The target is a phosphoribosyltransferase domain-containing protein from unclassified Spirochaetota.

Target sequence: MNNLNISYEMYVELCHELLGRVGSARNEYKAILCPLRGGFFLSYFMSVHLDLPISYIEISSYAGKEQRRFQIGIRPELVDGKFLLCDDIFDSGNTIRQIHSMYPHVQFDTICLVSKIKDAGVTYGFLAEKDQWVDFWWEVM

Starting nanobody, numbered sequentially along the chain: DVQLVESGGGLVQPGGSLRLSCAASESIVSNYLMAWYRQGPGEQRELVAVIFLRGGTFYADSVKGRFTISRDNAKNMVYLLMSNLRPEDTAVYYCNRQAAGPWGQGTQVTVSS

This is the structural model for those sequences.
Amino acid sequence: MNNLNISYEMYVELCHELLGRVGSARNEYKAILCPLRGGFFLSYFMSVHLDLPISYIEISSYAGKEQRRFQIGIRPELVDGKFLLCDDIFDSGNTIRQIHSMYPHVQFDTICLVSKIKDAGVTYGFLAEKDQWVDFWWEVM
Amino acid sequence: DVQLVESGGGLVQPGGSLRLSCAASESIVSNYLMAWYRQGPGEQRELVAVIFLRGGTFYADSVKGRFTISRDNAKNMVYLLMSNLRPEDTAVYYCNRQAAGPWGQGTQVTVSS
């Protein structure tokens, strides 16, 4: 019922707010890590504005009987250093924790457009209610 | 420690107007997006309007075209101008930088025939 529609205009505003939060640390980052598909649009924006390359990772979370298989060979080898991890929504944190476990020697700063969790150790543009549906402009094209 | 004080509510006839104000105790209005929420009797708090740092706005469909959010960074104030009020707009109105508590006491708006 309580639906939050992130229009293109809202997306741009959120991206600029996130850019302002991390832009001073630009020189610390080797690259952006982009979880596909959700992380693509924030990652692209940040790549252009920070002049950083993007490493892509395909990763999925299993929920028992709704299991999906995404073995597409996109799993980067990350050099030592610090990366900016960019995603669309932070809800449970399972994807982020899985990435951290796959790359235990890599440092990450994590940003997202929307979080459903306050105080999650993630920099977010907008905090949504837990039971809100979040629809992004690109999902309805 | 951020304090938020909402004011400007009251009893108004359908079709009327009110202007709500939100005073923040710190310079948060210039550093964060700000939002208005409302909570009707027996309902969950819902997002009404957002104003972003760069001045863009968002409105819930139920208020679009009737409500206007604005801010005054120098005074650390956020406003909600409500026009063409309906009985369904009756609620306690809150401002916050997001749903990120702490919440103020809110200001009651009652639209009654």
């Amino acid at each position: 019922m309580n639906n939050l529609n992130i229009s293109y205009e809202m997306y741009v505003e959120l991206c600029h707010e996130l850019l302002g939060r991390v832009g001073s640390a630009r020189n610390e980052y080797k690259a952006i890590l982009c979880p596909l598909r959700g992380g693509f649009f924030l990652s692209y924006f940040m790549s252009v504005h920070l002049d950083l390359p993007i490493s892509y990772i395909e990763i999925s979370s299993y929920a028992g009987k709704e299991q999906r298989r995404f073995q597409i060979g996109i799993r980067p080898e990350l050099v030592d250093g610090k990366f900016l991890l960019c995603d669309d929504i932070f809800d449970s944190g399972n994807t982020i924790r899985q990435i951290h476990s796959m790359y235990p020697h890599v440092q990450f700063d994590t940003i997202c457009l929307v979080s459903k969790i306050k105080d999650a150790g993630v920099t977010y543009g907008f905090l949504a209610e837990k039971d809100q549906w979040v629809d992004f402009w690109w999902e309805v094209m | 420690d951020v304090q938020l004080v909402e004011s400007g509510g009251g009893l108004v006839q359908p079709g009327g107007s009110l202007r709500l104000s939100c005073a923040a105790s710190e310079s948060i209005v210039s550093n964060y997006l700000m939002a208005w929420y409302r909570q009707g009797p027996g309902e969950q708090r819902e997002l009404v309007a957002v104003i972003f740092l760069r001045g863009g706005t968002f409105y819930a469909d139920s208020v679009k075209g009737r409500f206007t959010i604005s801010r005054d960074n120098a005074k650390n104030m956020v406003y909600l101008l409500m026009s063409n009020l309906r009985p369904e707009d009756t609620a306690v109105y809150y401002c916050n930088r997001q749903a990120a508590g702490p919440w103020g006491q809110g200001t009651q708006v009652t639209v009654s025939s």

Nothing here was measured: all structures and outcomes are computed predictions.

The first mutant is L33->A + A99->P. In the binder, L33 of CDR1 rests against the target's E17 and F126, while A99 of CDR3 only grazes target L127. Benchmarked against the starting design, it ranks far higher for predicted binding and becomes the reference. A33 hardly reaches E17, but P99 lies along the target loop at Y124, G125 and F126. Binder F52 also gains contact with target E17, and binder A100 with Y124. Proline may stiffen CDR3 while the smaller residue at 33 lets the binder settle, though their contributions can't be separated.

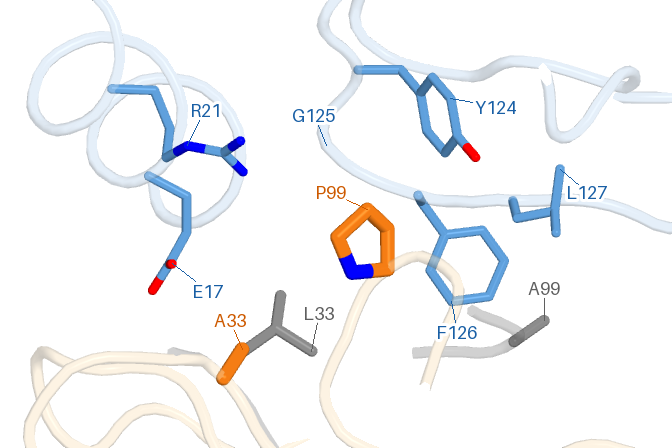
L33->A + A99->P near target E17 and Y124 to L127, with the old binder laid onto the new pose, old side chains gray, new ones orange and target residues blue. These views use one predicted model apiece and draw its polar contacts as dashes; the text goes by what most predictions agree on, which may be fewer bonds.

Next is F52->L in CDR2, where the phenylalanine covers M10, E13, L14 and E17 on a target helix. The predicted affinity trails that of the reference by a wide margin, and no reliable binding pose emerges. Leucine is still hydrophobic, so the patch probably needs the breadth of a flat ring.

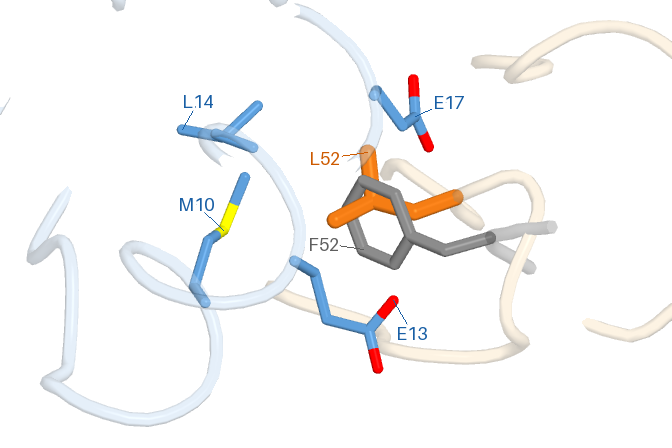
F52->L with target M10, E13, L14 and E17.

R54->V replaces a CDR2 arginine that lies against target H16 and hydrogen bonds to it. In comparison to the reference, the mutant shows a large predicted loss of affinity and cannot be placed with confidence. Valine lacks both the reach and the side-chain donors for that bond, which may explain the loss.

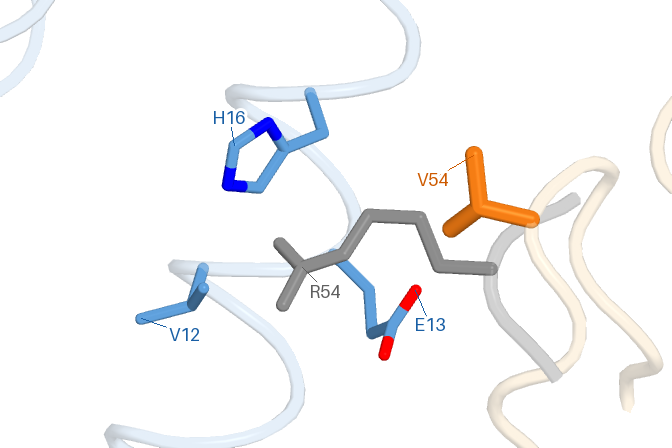
R54->V with target V12, E13 and H16.

R54->K + G56->R changes the same H16 partner along with a CDR2 glycine that just brushes target E13. It would seem that the pair leaves predicted affinity much lower, with the pose uncertain. Extra positive charge near an acidic helix is apparently not enough. Lysine may be a poor substitute for arginine's branched head, or R56 may crowd the site.

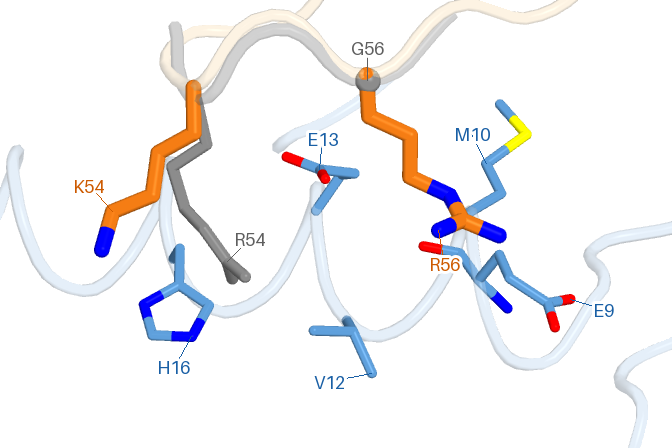
R54->K + G56->R laid onto the reference pose, near target E9, E13 and H16.

L53->W alters a CDR2 residue that leans on target E17 and hydrogen bonds to it through the backbone. Against the reference, this mutant ranks far lower for predicted binding. It has no dependable pose, and a plausible reading is that tryptophan is too bulky to let the backbone stay near E17.

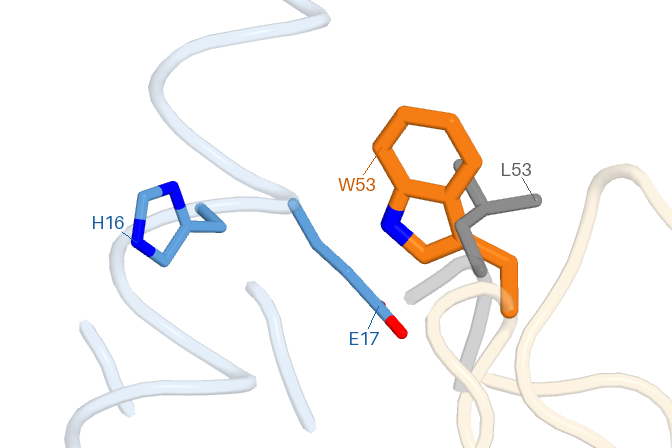
L53->W with target H16 and E17.

G56->D puts a side chain on the glycine at the edge of target E13. Its predicted affinity falls well short of the reference. D56 does contact E13, but this brings two negative charges together, and repulsion is the likely cost.

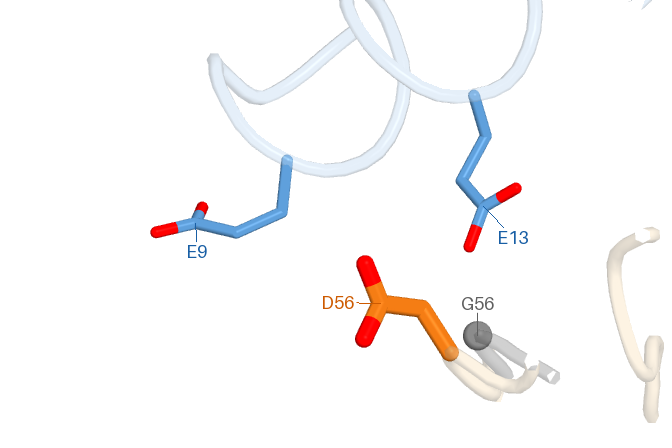
G56->D with target E9 and E13.

G56->K + A100->Y changes that same glycine and the CDR3 alanine that sits against target K118 and Y124. Compared with the reference, the binder shows a large loss of modelled affinity. K56 contacts E13, while Y100 keeps Y124, leaves K118, and touches and hydrogen bonds to target R21. Losing K118 could outweigh the new contacts, but this mutant alone can't assign blame.

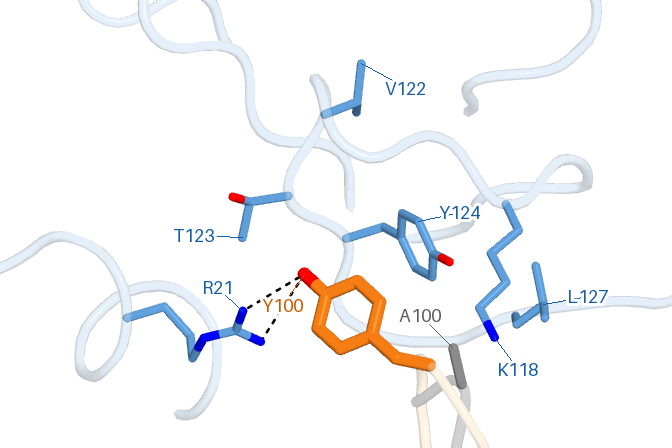
A100->Y with target R21, K118 and Y124.

In L53->S + Q98->D + P99->A, the old residues are the leucine on target E17, a CDR3 glutamine skimming F126, and the proline on Y124 to F126. The combination appears to leave predicted affinity far lower, and the pose shifts. S53 adds a hydrogen bond to E17 but no longer packs against it. D98 forms a salt bridge with target K118, hydrogen bonds to Y124 and touches L127, and binder Y32 meets target R21. However, A99 moves over to A128 and E129, and binder A100 loses Y124. The new polar bonds probably don't repay the displacement of CDR3.

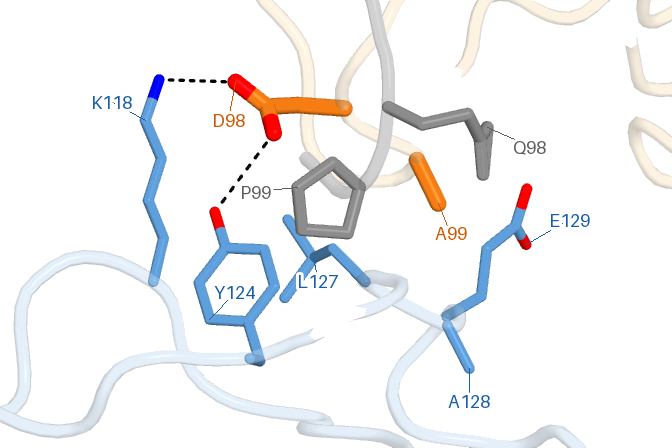
Q98->D and P99->A near target K118, Y124, A128 and E129, with the old binder laid onto the new pose.

V50->A + G56->A + P99->F involves a CDR2 valine with no consistent target contact, the glycine by target E13, and the proline on the target loop. The mutant ranks far below the reference for predicted binding and yields no trustworthy pose. Swapping compact proline for a large ring is one suspect, though either alanine could contribute.

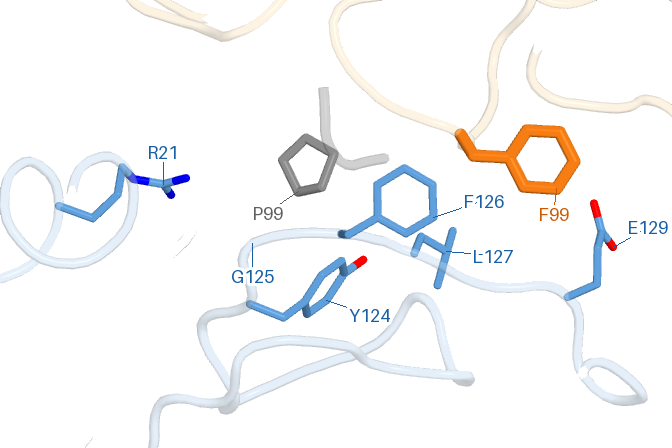
P99->F laid onto the reference pose, near target Y124, G125 and F126.

P99->V tests the binder's contact with target Y124, G125 and F126 by itself. The expected affinity trails the reference badly. V99 touches R21 and Y124 and makes a backbone hydrogen bond to Y124, but G125 and F126 are lost, as is binder A100's contact with Y124. Since valine is similar in size, proline's ring shape and backbone constraint seem to be what counts.

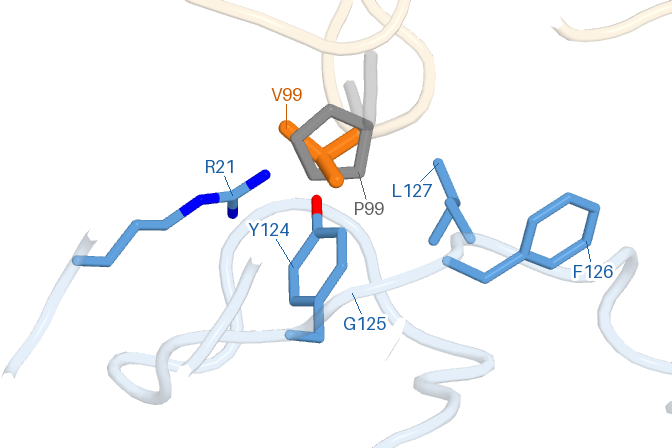
P99->V with target R21 and Y124 to L127.

F58->Y + P99->A + A100->G changes a CDR2 phenylalanine on target M10, the proline on Y124 to F126, and the alanine on K118 and Y124. Relative to the reference, the binder shows a predicted loss of affinity. Y58 keeps M10 and adds target L4, and binder Q98 hydrogen bonds to the L127 backbone. But A99 only brushes Y124 and L127, and G100 holds no lasting contact, so a looser CDR3 is the likely cause.

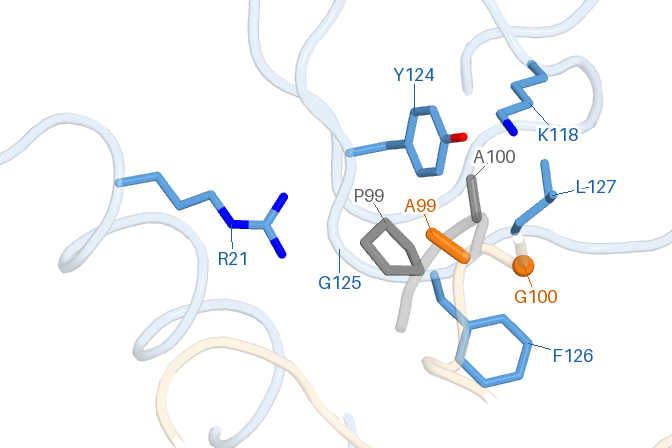
P99->A and A100->G with target K118 and Y124 to L127.

R54->A + F58->P + P99->E replaces the binder's contacts with target H16, M10 and the Y124 to F126 stretch, respectively. It would seem to leave modelled affinity far lower, with no convincing pose. Positions 54 and 99 have each proved sensitive alone, and proline at 58 could also distort the backbone.

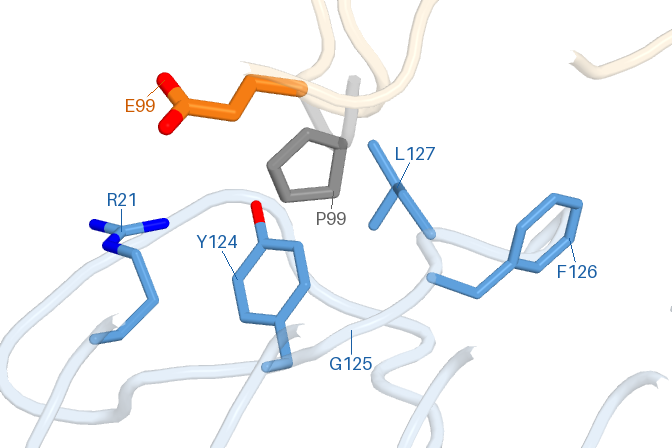
P99->E laid onto the reference pose, near target R21 and Y124 to L127.

A100->K changes only the alanine against target K118 and Y124. Benchmarked against the reference, it ranks lower for predicted binding. K100 retains Y124 but gives up K118, as one might expect of two positive side chains avoiding each other.

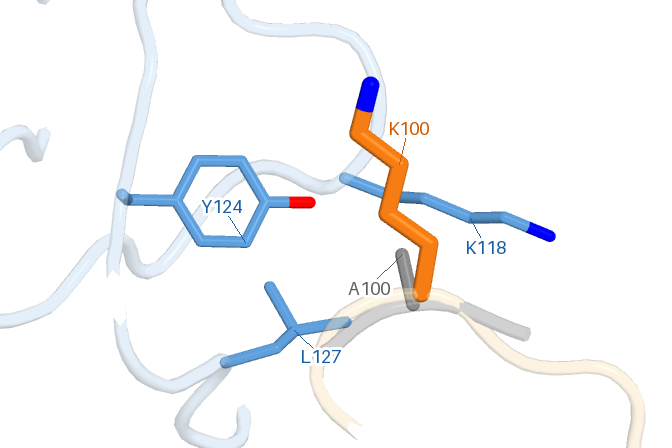
A100->K with target K118, Y124 and L127.

L53->N + R54->S substitutes the neighbors that hold target E17 and H16. The computed affinity lags far behind the reference, and the binder's placement is unresolved. Removing R54 could account for this, as it did with valine, so little can be concluded about asparagine at 53.

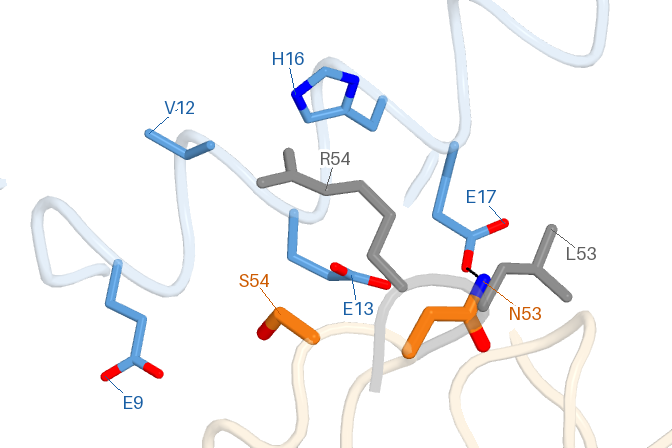
L53->N + R54->S with target E13, H16 and E17.

L53->T alters just the leucine that contacts target E17 and bonds to it through the backbone. In comparison to the reference, the binder shows a predicted gain in affinity, and it becomes the new reference. T53 keeps both interactions and adds a side-chain hydrogen bond to E17. Threonine probably suits this spot because its hydroxyl serves the carboxylate while its methyl preserves the packing that serine lacked.

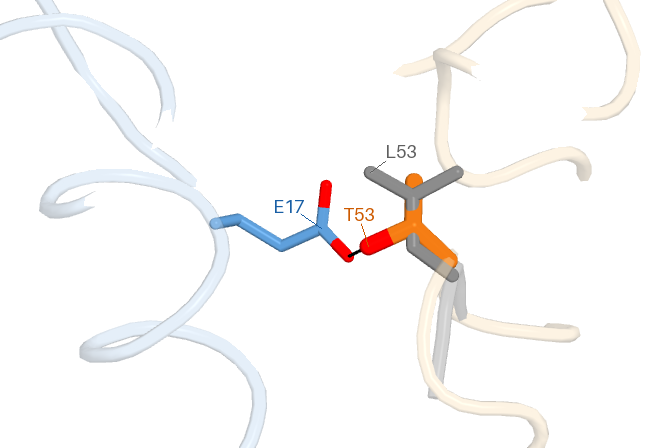
L53->T with target E17.

N31->S + G56->K + A100->D changes a CDR1 asparagine with no regular target contact, the glycine near target E13, and the alanine on K118 and Y124. Together they appear to leave predicted affinity higher, and all are carried into the reference. S31 stays clear of the target, and K56 lies against E13. D100 keeps both of alanine's contacts and hydrogen bonds to Y124 and, through backbone, to K118, although it sits near the like-charged target D119. Binder R54 gains a salt bridge with E13, and binder F58 reaches E9. Better charge matching at both patches is plausible, but no substitution is isolated. The result also hints that tyrosine was the trouble in G56->K + A100->Y.

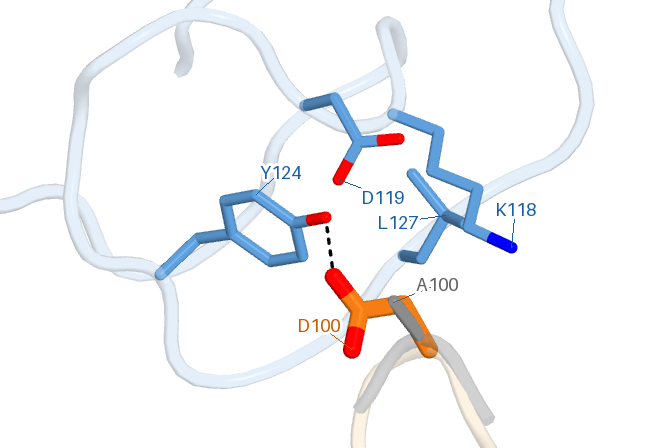
A100->D with target K118, D119 and Y124.

P99->D replaces the proline, which now rests on target Y124 and F126. Against the updated reference, it ranks far lower for predicted binding. D99 forms a salt bridge with target R21 and keeps Y124, adding a backbone hydrogen bond, while binder Y32 and A33 meet R21 and E17, respectively. Yet the F126 contact goes, and binder D100 loses its hold on Y124. As with valine, position 99 turns toward R21, apparently at the expense of CDR3's fit.

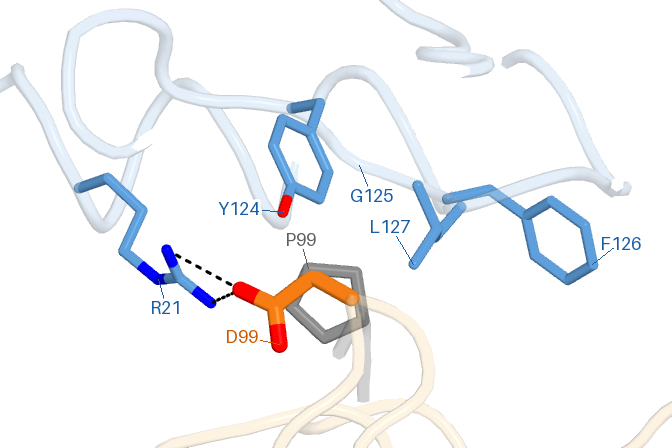
P99->D with target R21, Y124 and F126.

The best design overall carries N31->S + L33->A + L53->T + G56->K + A99->P + A100->D. It ranks far above the start for predicted binding, with a confidently modelled interface.

Final sequence: DVQLVESGGGLVQPGGSLRLSCAASESIVSSYAMAWYRQGPGEQRELVAVIFTRGKTFYADSVKGRFTISRDNAKNMVYLLMSNLRPEDTAVYYCNRQPDGPWGQGTQVTVSS

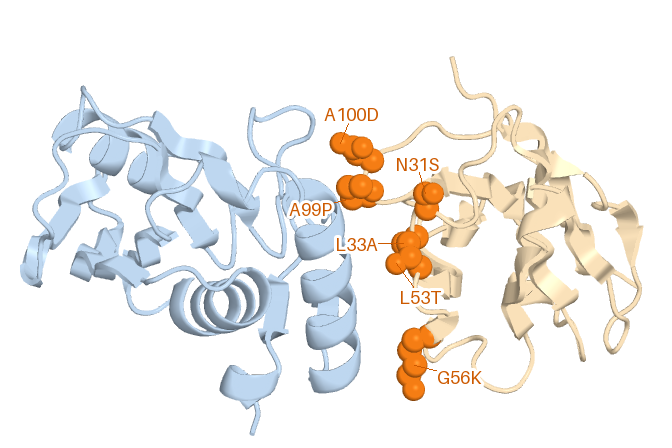
The final complex, with the target pale blue, the binder pale orange and side chains that differ from the start as orange spheres.

The predictions favor a binder that holds two patches. On the target helix, CDR2 does best with an aromatic ring at 52 over M10 and L14, a small hydroxyl-bearing threonine at 53 for E17, and arginine at 54 for E13 and H16. K56 beside E13 and F58 on E9 and M10 complete that surface, though neither was tested alone. On the target loop, the predictions favor proline at 99 against Y124 and F126, with framework L47 also on F126. Position 100 seems to need a short residue, alanine or aspartate, that keeps both K118 and Y124.

They disfavor shrinking F52, bulk at 53, an acid at 56, lysine at 100, and every tested replacement of R54 or P99. New hydrogen bonds or salt bridges to target R21 come only in mutants that lose existing loop contacts and are predicted to bind worse, so preserving the fit on K118, Y124 and F126 looks like the safer choice.